Interviewer: What chemical problem does this site on FliS, the flagellar secretion chaperone from Microbacterium, pose?

Designer: Its helices mix greasy side chains with charged ones, so a minibinder has to cover the former without stranding the latter away from water. All the structures and outcomes here are computed by a model, and none has experimental confirmation.

Interviewer: The target sequence is: MPVTTLARAQQEYLEQQVSSATPERLVTMLYDRLLVDVERARVAQQNGDWPSAGTYLTHAQAIIAELSGSLDSGWEGSDGLRGLYTYITGRLIVANVGRDVAATEECGTLIAPLREAWHAAAAALTVS

The starting binder is: QSELSDFLRELPRLVTSSSSPSDSSLLERRFKTFFGFYPAYVPALKEYFAELRKSPSFERHRERLRRRVYEILQDLDDEDEDFPAAERRLAER

Here is the predicted structure of the unmutated complex.
Amino acid sequence: MPVTTLARAQQEYLEQQVSSATPERLVTMLYDRLLVDVERARVAQQNGDWPSAGTYLTHAQAIIAELSGSLDSGWEGSDGLRGLYTYITGRLIVANVGRDVAATEECGTLIAPLREAWHAAAAALTVS
Amino acid sequence: QSELSDFLRELPRLVTSSSSPSDSSLLERRFKTFFGFYPAYVPALKEYFAELRKSPSFERHRERLRRRVYEILQDLDDEDEDFPAAERRLAER
Repeated sequence: MPVTTLARAQQEYLEQQVSSATPERLVTMLYDRLLVDVERARVAQQNGDWPSAGTYLTHAQAIIAELSGSLDSGWEGSDGLRGLYTYITGRLIVANVGRDVAATEECGTLIAPLREAWHAAAAALTVS
Repeated sequence: QSELSDFLRELPRLVTSSSSPSDSSLLERRFKTFFGFYPAYVPALKEYFAELRKSPSFERHRERLRRRVYEILQDLDDEDEDFPAAERRLAER
């Protein structure tokens, strides 16, 4: 059983990063990791490493659930975006249970432009 | 901004009509069309964050999100490393 001082230092550094983060930064951090999870799942699937793919796809589902649950219901776009999150969740499940790399690739295709839009919005708020 | 809001409002209908794998290609194409000029959609997302800050529950929302983000992001850092970590970290005890 490894007790890694590096992993603990990384956890403490992550806590520092999130403790002062604005909501827009927190959302972009989730999107960054979400896309990493999906890409890692795709690579694992291509290598036939289904347990690793399942781990990454399940973690991606947790990120989507948080993004969906943290949306402000008062924003006029929130219902539509939750619908997209529901769709992506279903595709992540199909990707895992069905060992369907095409579903994984579709998730990445949908997530990448969302990530870019959220990053651009966050950057614009810090510029002005 | 209204284009992104219109697209997001249409998503539940598109998701319902694209329950099969072949229908997801249509959703993907529409998504790329709307986000191909993502600078035009940034104002809608800026408005979202601006309205969030006006909420009386803003600090509760931010704190909840902060805790969830920390929990979620630390979950895989140890498990996702490409190299065996255990024995190489023995000096850490």

What happens with the binder swap Phe31Tyr?

Designer: Phe31, in the second helix, rests against target Leu84, Leu110, Pro113 and Leu114. The mutant comes out ahead in the prediction and is carried forward. Tyrosine only grazes target Thr109, while binder Tyr41 picks up target Leu114. The contacts don't readily explain the gain.

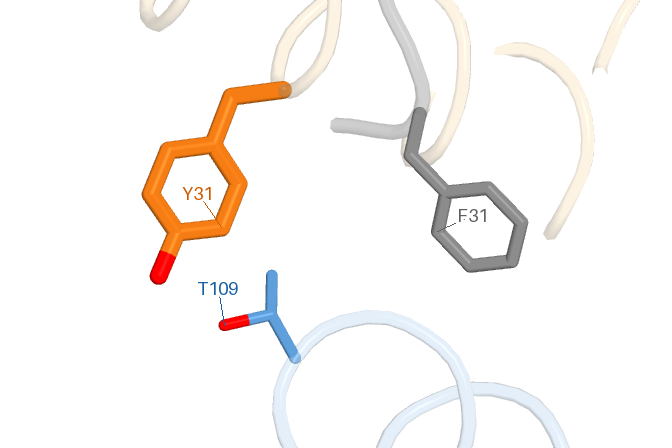
Phe31Tyr beside target Thr109, with the old side chain gray, the new one orange and target residues blue. Throughout, dashed lines are the polar contacts of just the one model drawn; the text follows the consensus of the predictions, so the two can differ.

Interviewer: And Pro12Tyr, in the first helix?

Designer: The proline just brushes target Gly83. This one falls behind the best design so far. The ring settles on Gly83, but binder Tyr41 loses target Leu114, so the added bulk may disturb packing elsewhere.

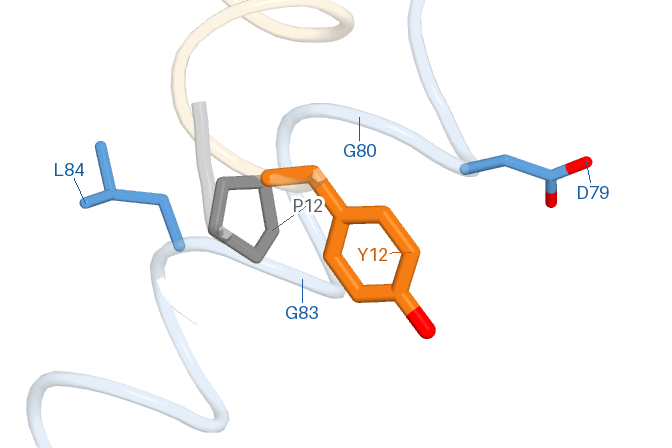
Pro12Tyr with target Asp79, Gly80, Gly83 and Leu84.

Interviewer: What about Ala86Trp, in the fourth helix?

Designer: Ala86 has no consistent target partner. The prediction comes out level, so alanine stays. Tryptophan reaches target Arg33 and Val36, but extra contact evidently needn't help.

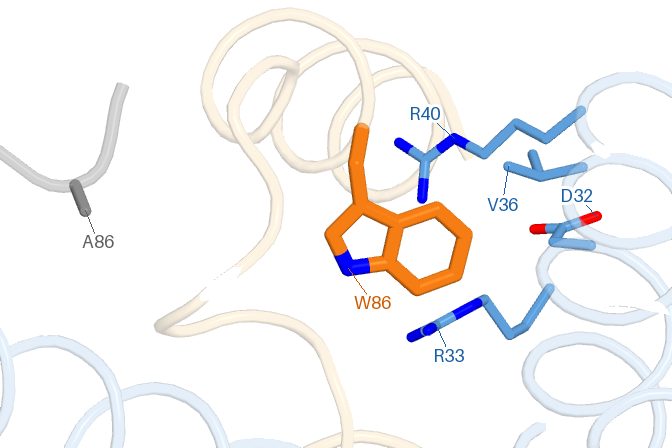
Ala86Trp with target Asp32, Arg33, Val36 and Arg40.

Interviewer: How do Gln1Arg, Val42Met and Arg68His fare together?

Designer: Gln1 makes no lasting contact, Val42 sits on target Ala117, Ala120 and Ala121, and Arg68 forms a salt bridge with target Glu66. The mutant lands far behind, with no reliable predicted placement. Crowding the alanines or losing the charge pair could be responsible.

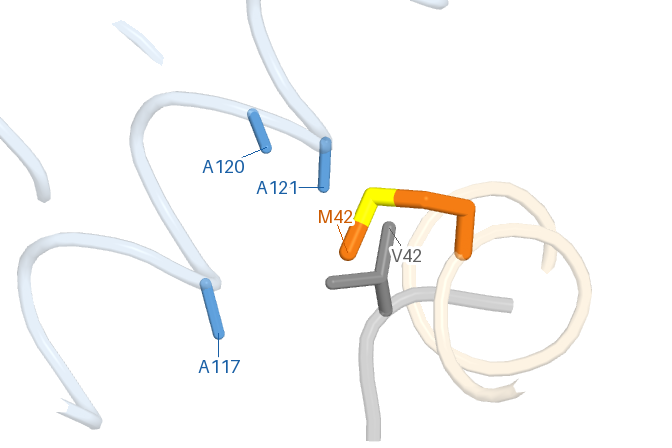
Val42Met with target Ala117, Ala120 and Ala121.

Interviewer: What of Leu45Phe with Tyr48Phe, in the second helix?

Designer: Both touch target Trp75 and Trp118. Leu45 also meets Ala117 and Ala121, while Tyr48 hydrogen-bonds to the target backbone at Ser70 and Asp72. The pair comes out ahead in the prediction, and both are kept. Both rings lie against the tryptophans, with Phe45 adding target Leu114. Hydrophobic fit plausibly outweighs the lost hydrogen bonds, though neither swap is isolated.

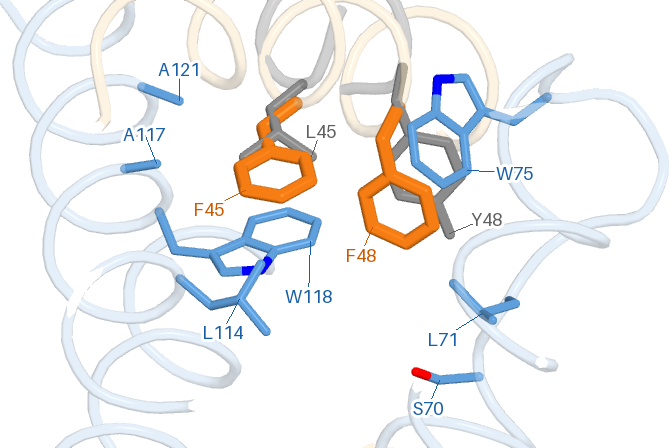
Leu45Phe and Tyr48Phe with target Trp75, Leu114, Ala117 and Trp118.

Interviewer: And Asp77Pro with Glu81Phe, in the loop after the third helix?

Designer: Asp77 has no stable partner by now, and Glu81 skims target Arg40. The prediction puts this mutant ahead, so both swaps carry forward. Proline grazes target Gln10 and Arg33, and Phe81 covers target Leu6, Ala9, Gln10 and Tyr13. Burying that patch or stiffening the loop may help.

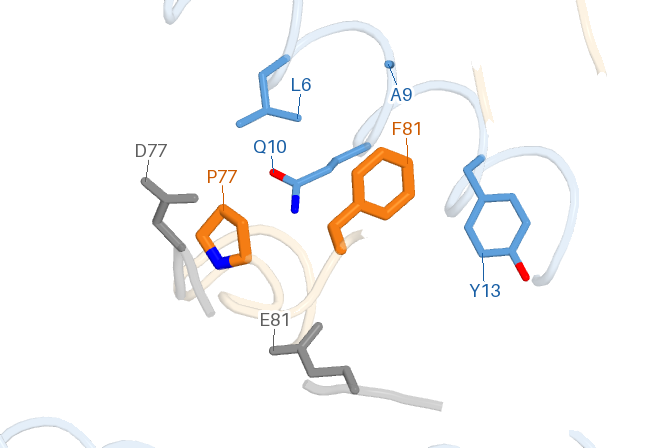
Asp77Pro and Glu81Phe with target Leu6, Ala9, Gln10 and Tyr13.

Interviewer: What does Phe45Ser with Glu87Tyr do?

Designer: Phe45 nestles among target Trp75, Leu114, Ala117 and Trp118, and Glu87 hardly touches Met1. The result is far behind. Serine retains only Trp118, while Tyr87 finds target Leu35 and Glu39. I suspect the small polar side chain leaves a hydrophobic hollow unfilled.

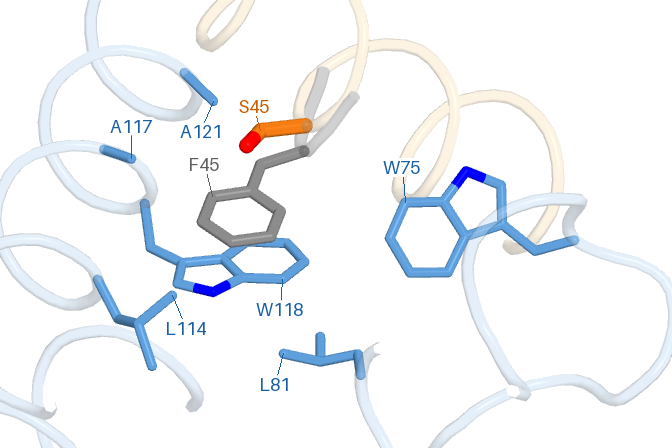
Phe45Ser with target Trp75, Leu114, Ala117 and Trp118.

Interviewer: How about Ser5Ala with Val69Leu?

Designer: Ser5 brushes target Glu76, and Val69, in the third helix, fits against target Leu26 and Leu30. This mutant also trails by a wide margin. Ala5 rests on Glu76, but Leu69 trades both leucines for target Val18, which binder Tyr70 loses. Leucine may be too long here.

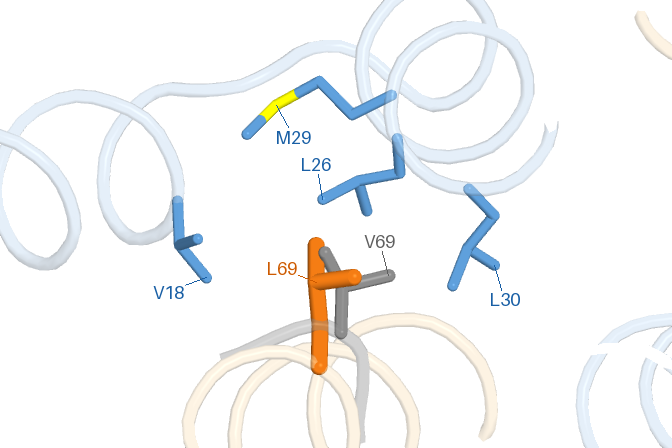
Val69Leu with target Val18, Leu26, Met29 and Leu30.

Interviewer: And Arg62Lys with Glu87Ile?

Designer: Arg62 leans on target Pro23, and Glu87 still skims Met1. They come out even with the best design so far and aren't adopted. Lysine keeps Pro23, as a similarly long side chain might, and Ile87 reaches target Asp32 and Val36 without net benefit.

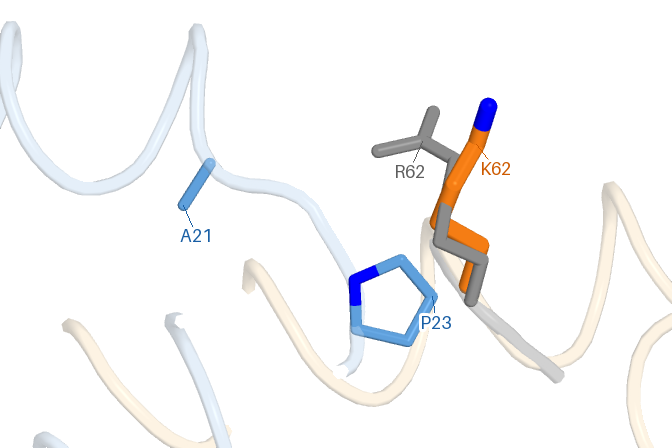
Arg62Lys with target Ala21 and Pro23.

Interviewer: What happens with Leu11Asp, Ile72Arg and Phe81His?

Designer: Leu11 touches target Gly80, Ile72 meets Glu66 and bonds to His59 through its backbone, and Phe81 covers the patch around target Leu6. The mutant comes out far behind in the prediction. The binder shifts, and Asp11 and His81 lose steady contact, although Arg72 pairs with Glu66. That salt bridge apparently cannot offset making hydrophobic positions polar.

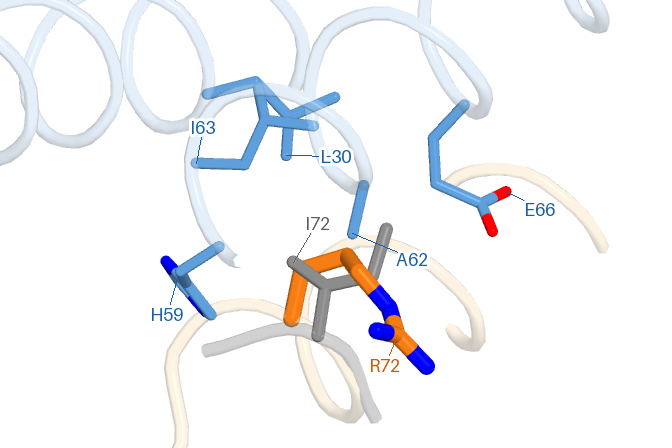
Ile72Arg with target Leu30, His59, Ala62, Ile63 and Glu66.

Interviewer: And Gln74Met with Phe81Leu?

Designer: Gln74 lies against target Gln11, with Phe81 on that same patch. The prediction is essentially level, so neither stays. Methionine adds target Leu14, while Leu81 only grazes target Arg33. Either the patch is dispensable or other contacts compensate.

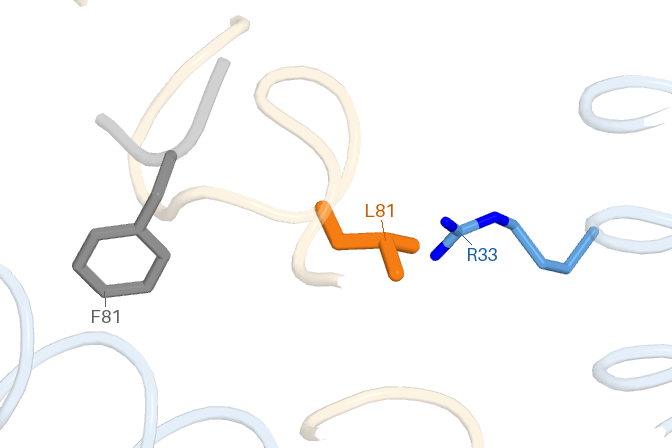
Phe81Leu beside target Arg33.

Interviewer: What about Lys46Asp, Arg53His and Ile72Leu?

Designer: Lys46 stretches over target Ala121, Ala124 and Leu125, Arg53 pairs with target Glu24, and Ile72 meets His59 and Glu66. Together they come out behind. Asp46 keeps only Ala121, His53 hydrogen-bonds to Glu24, and Leu72 adds target Ala62 and Ile63. The shorter reach at 46 is one possible cause.

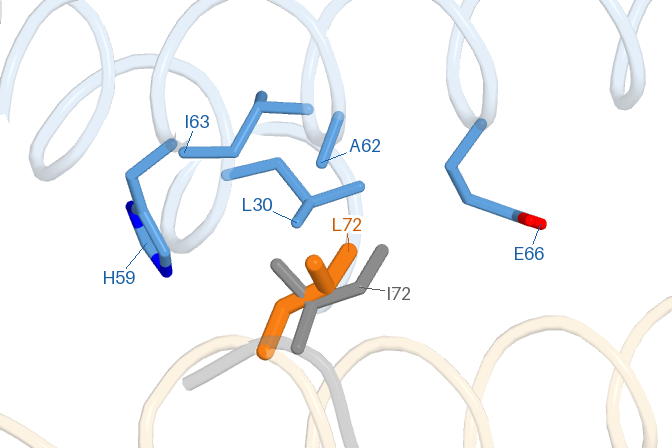
Ile72Leu with target Leu30, His59, Ala62, Ile63 and Glu66.

Interviewer: How does Leu27Phe with Lys46Arg compare?

Designer: Leu27 lightly touches target Tyr87 and Glu106, and Lys46 lies as before. It's a predicted tie, and both are left out. Phe27 finds no regular partner, while arginine holds target Ala121 and Ala124, its long stem probably substituting for lysine's.

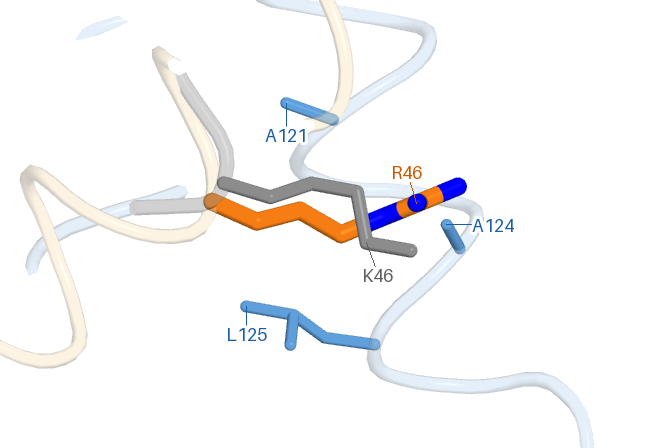
Lys46Arg with target Ala121, Ala124 and Leu125.

Interviewer: And His61Tyr, in the third helix?

Designer: His61 has no persistent contact. The mutant comes out level, so histidine remains. Tyrosine hydrogen-bonds to the backbone of target Ser70, but binder Glu51 and Leu65 lose contacts, perhaps cancelling the gain.

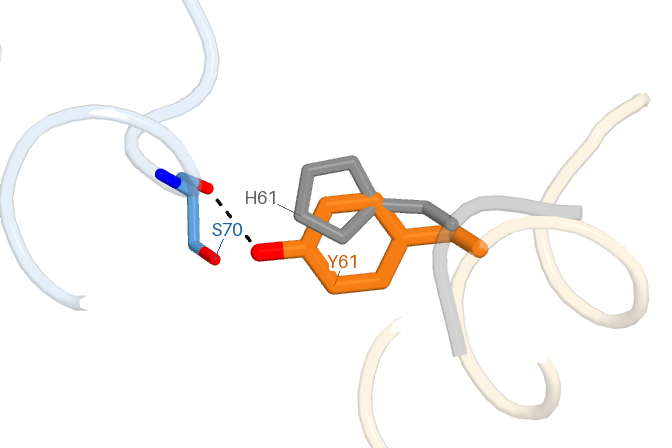
His61Tyr beside target Ser70.

Interviewer: What do Tyr38Phe, Arg53Leu and Phe81Tyr do?

Designer: Tyr38 rests on target Pro113 and Ala117, Arg53 pairs with Glu24, and Phe81 covers the Leu6 patch. This mutant comes out ahead in the prediction, and all three carry forward. The binder repositions. Phe38 meets target Leu110, Pro113 and Leu114; Leu53 meets Glu24, Trp118, Ala121 and Leu125; and Tyr81 moves to Asp32 and Arg33. Broader hydrophobic burial is a likely reason, but no single swap can take credit.

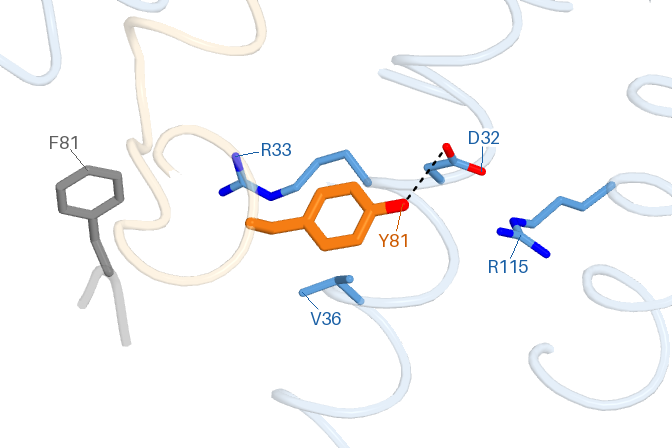
Phe81Tyr with target Asp32, Arg33, Val36 and Arg115.

Interviewer: And Ser5Asp, Pro12Val and Tyr31His?

Designer: Ser5 now hydrogen-bonds to the target backbone at Glu76 and Gly80, and Pro12 sits on Gly83 and Thr86. Tyr31 lies against target Tyr87 and hydrogen-bonds to Glu106. The prediction leaves the mutant far behind. The binder moves again, Asp5 keeps only Gly80, Val12 goes to target Leu84, and His31 to Thr109. Binder Leu11 and Leu14 also release target Tyr87, so losing the cluster around that ring may matter.

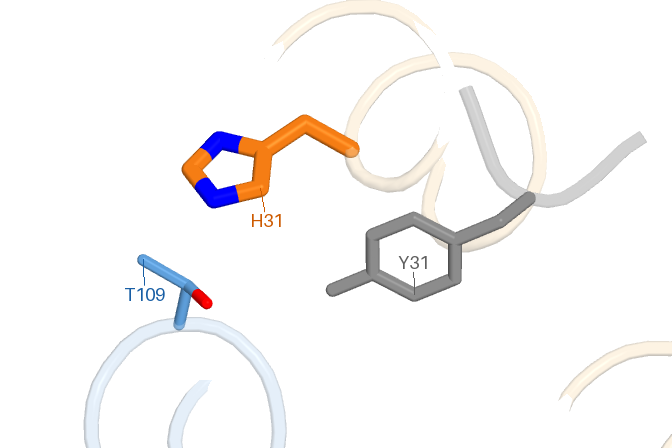
Tyr31His beside target Thr109.

Interviewer: What about Leu52Phe with His61Arg?

Designer: Leu52 tucks against target Leu71, Trp75 and Trp118, and His61 remains unengaged. The pair comes out far behind. Phe52 keeps the same partners, and Arg61 bonds to the backbone of target Gly69. The binder's distant first helix loses contacts, so the larger ring may lever it away, though arginine could contribute.

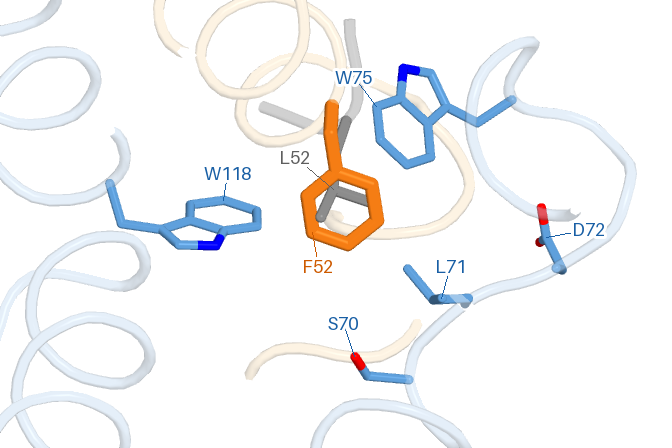
Leu52Phe with target Leu71, Trp75 and Trp118.

Interviewer: Which design is best overall?

Designer: The one carrying Phe31Tyr, Tyr38Phe, Leu45Phe, Tyr48Phe, Arg53Leu, Asp77Pro and Glu81Tyr. It comes out far ahead of the start, with a confidently predicted interface.

Its sequence is: QSELSDFLRELPRLVTSSSSPSDSSLLERRYKTFFGFFPAYVPAFKEFFAELLKSPSFERHRERLRRRVYEILQDLPDEDYDFPAAERRLAER

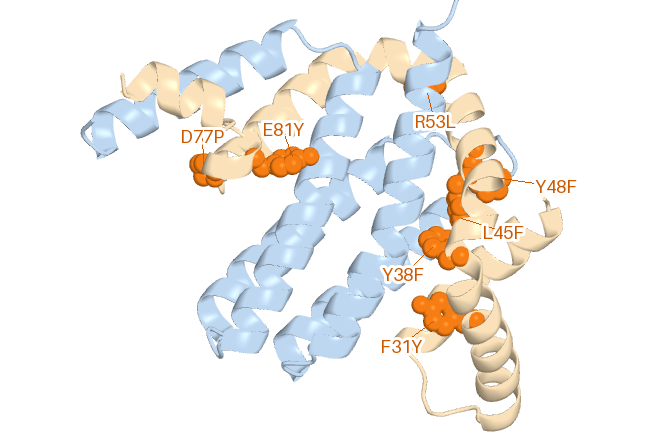
The final complex, with the target pale blue, the binder pale orange and side chains that differ from the start as orange spheres.

Interviewer: So what does this target want from a binder?

Designer: The predictions favor a hydrophobic second helix, with phenylalanines at binder positions 38, 45, 48 and 49 and leucines at 52 and 53, covering target Trp75, Leu81, Leu110, Leu114 and Trp118. Binder Leu11 and Tyr31 engage target Tyr87, and compact Val69 suits target Leu26 and Leu30. Around these, the modelled interface has a long side chain at binder 46, tyrosine at 81, and salt bridges from binder Arg64 and Arg68 to target Glu66 and from binder Asp78 and Asp80 to target Arg40.

The predictions argue against polar replacements at binder positions 11, 45 and 72, and against extra bulk at 12, 42, 52 and 69. Most of those warnings come from combined swaps, so they are tentative. Large rings added at the margins, as at 61 and 86, bring no predicted gain.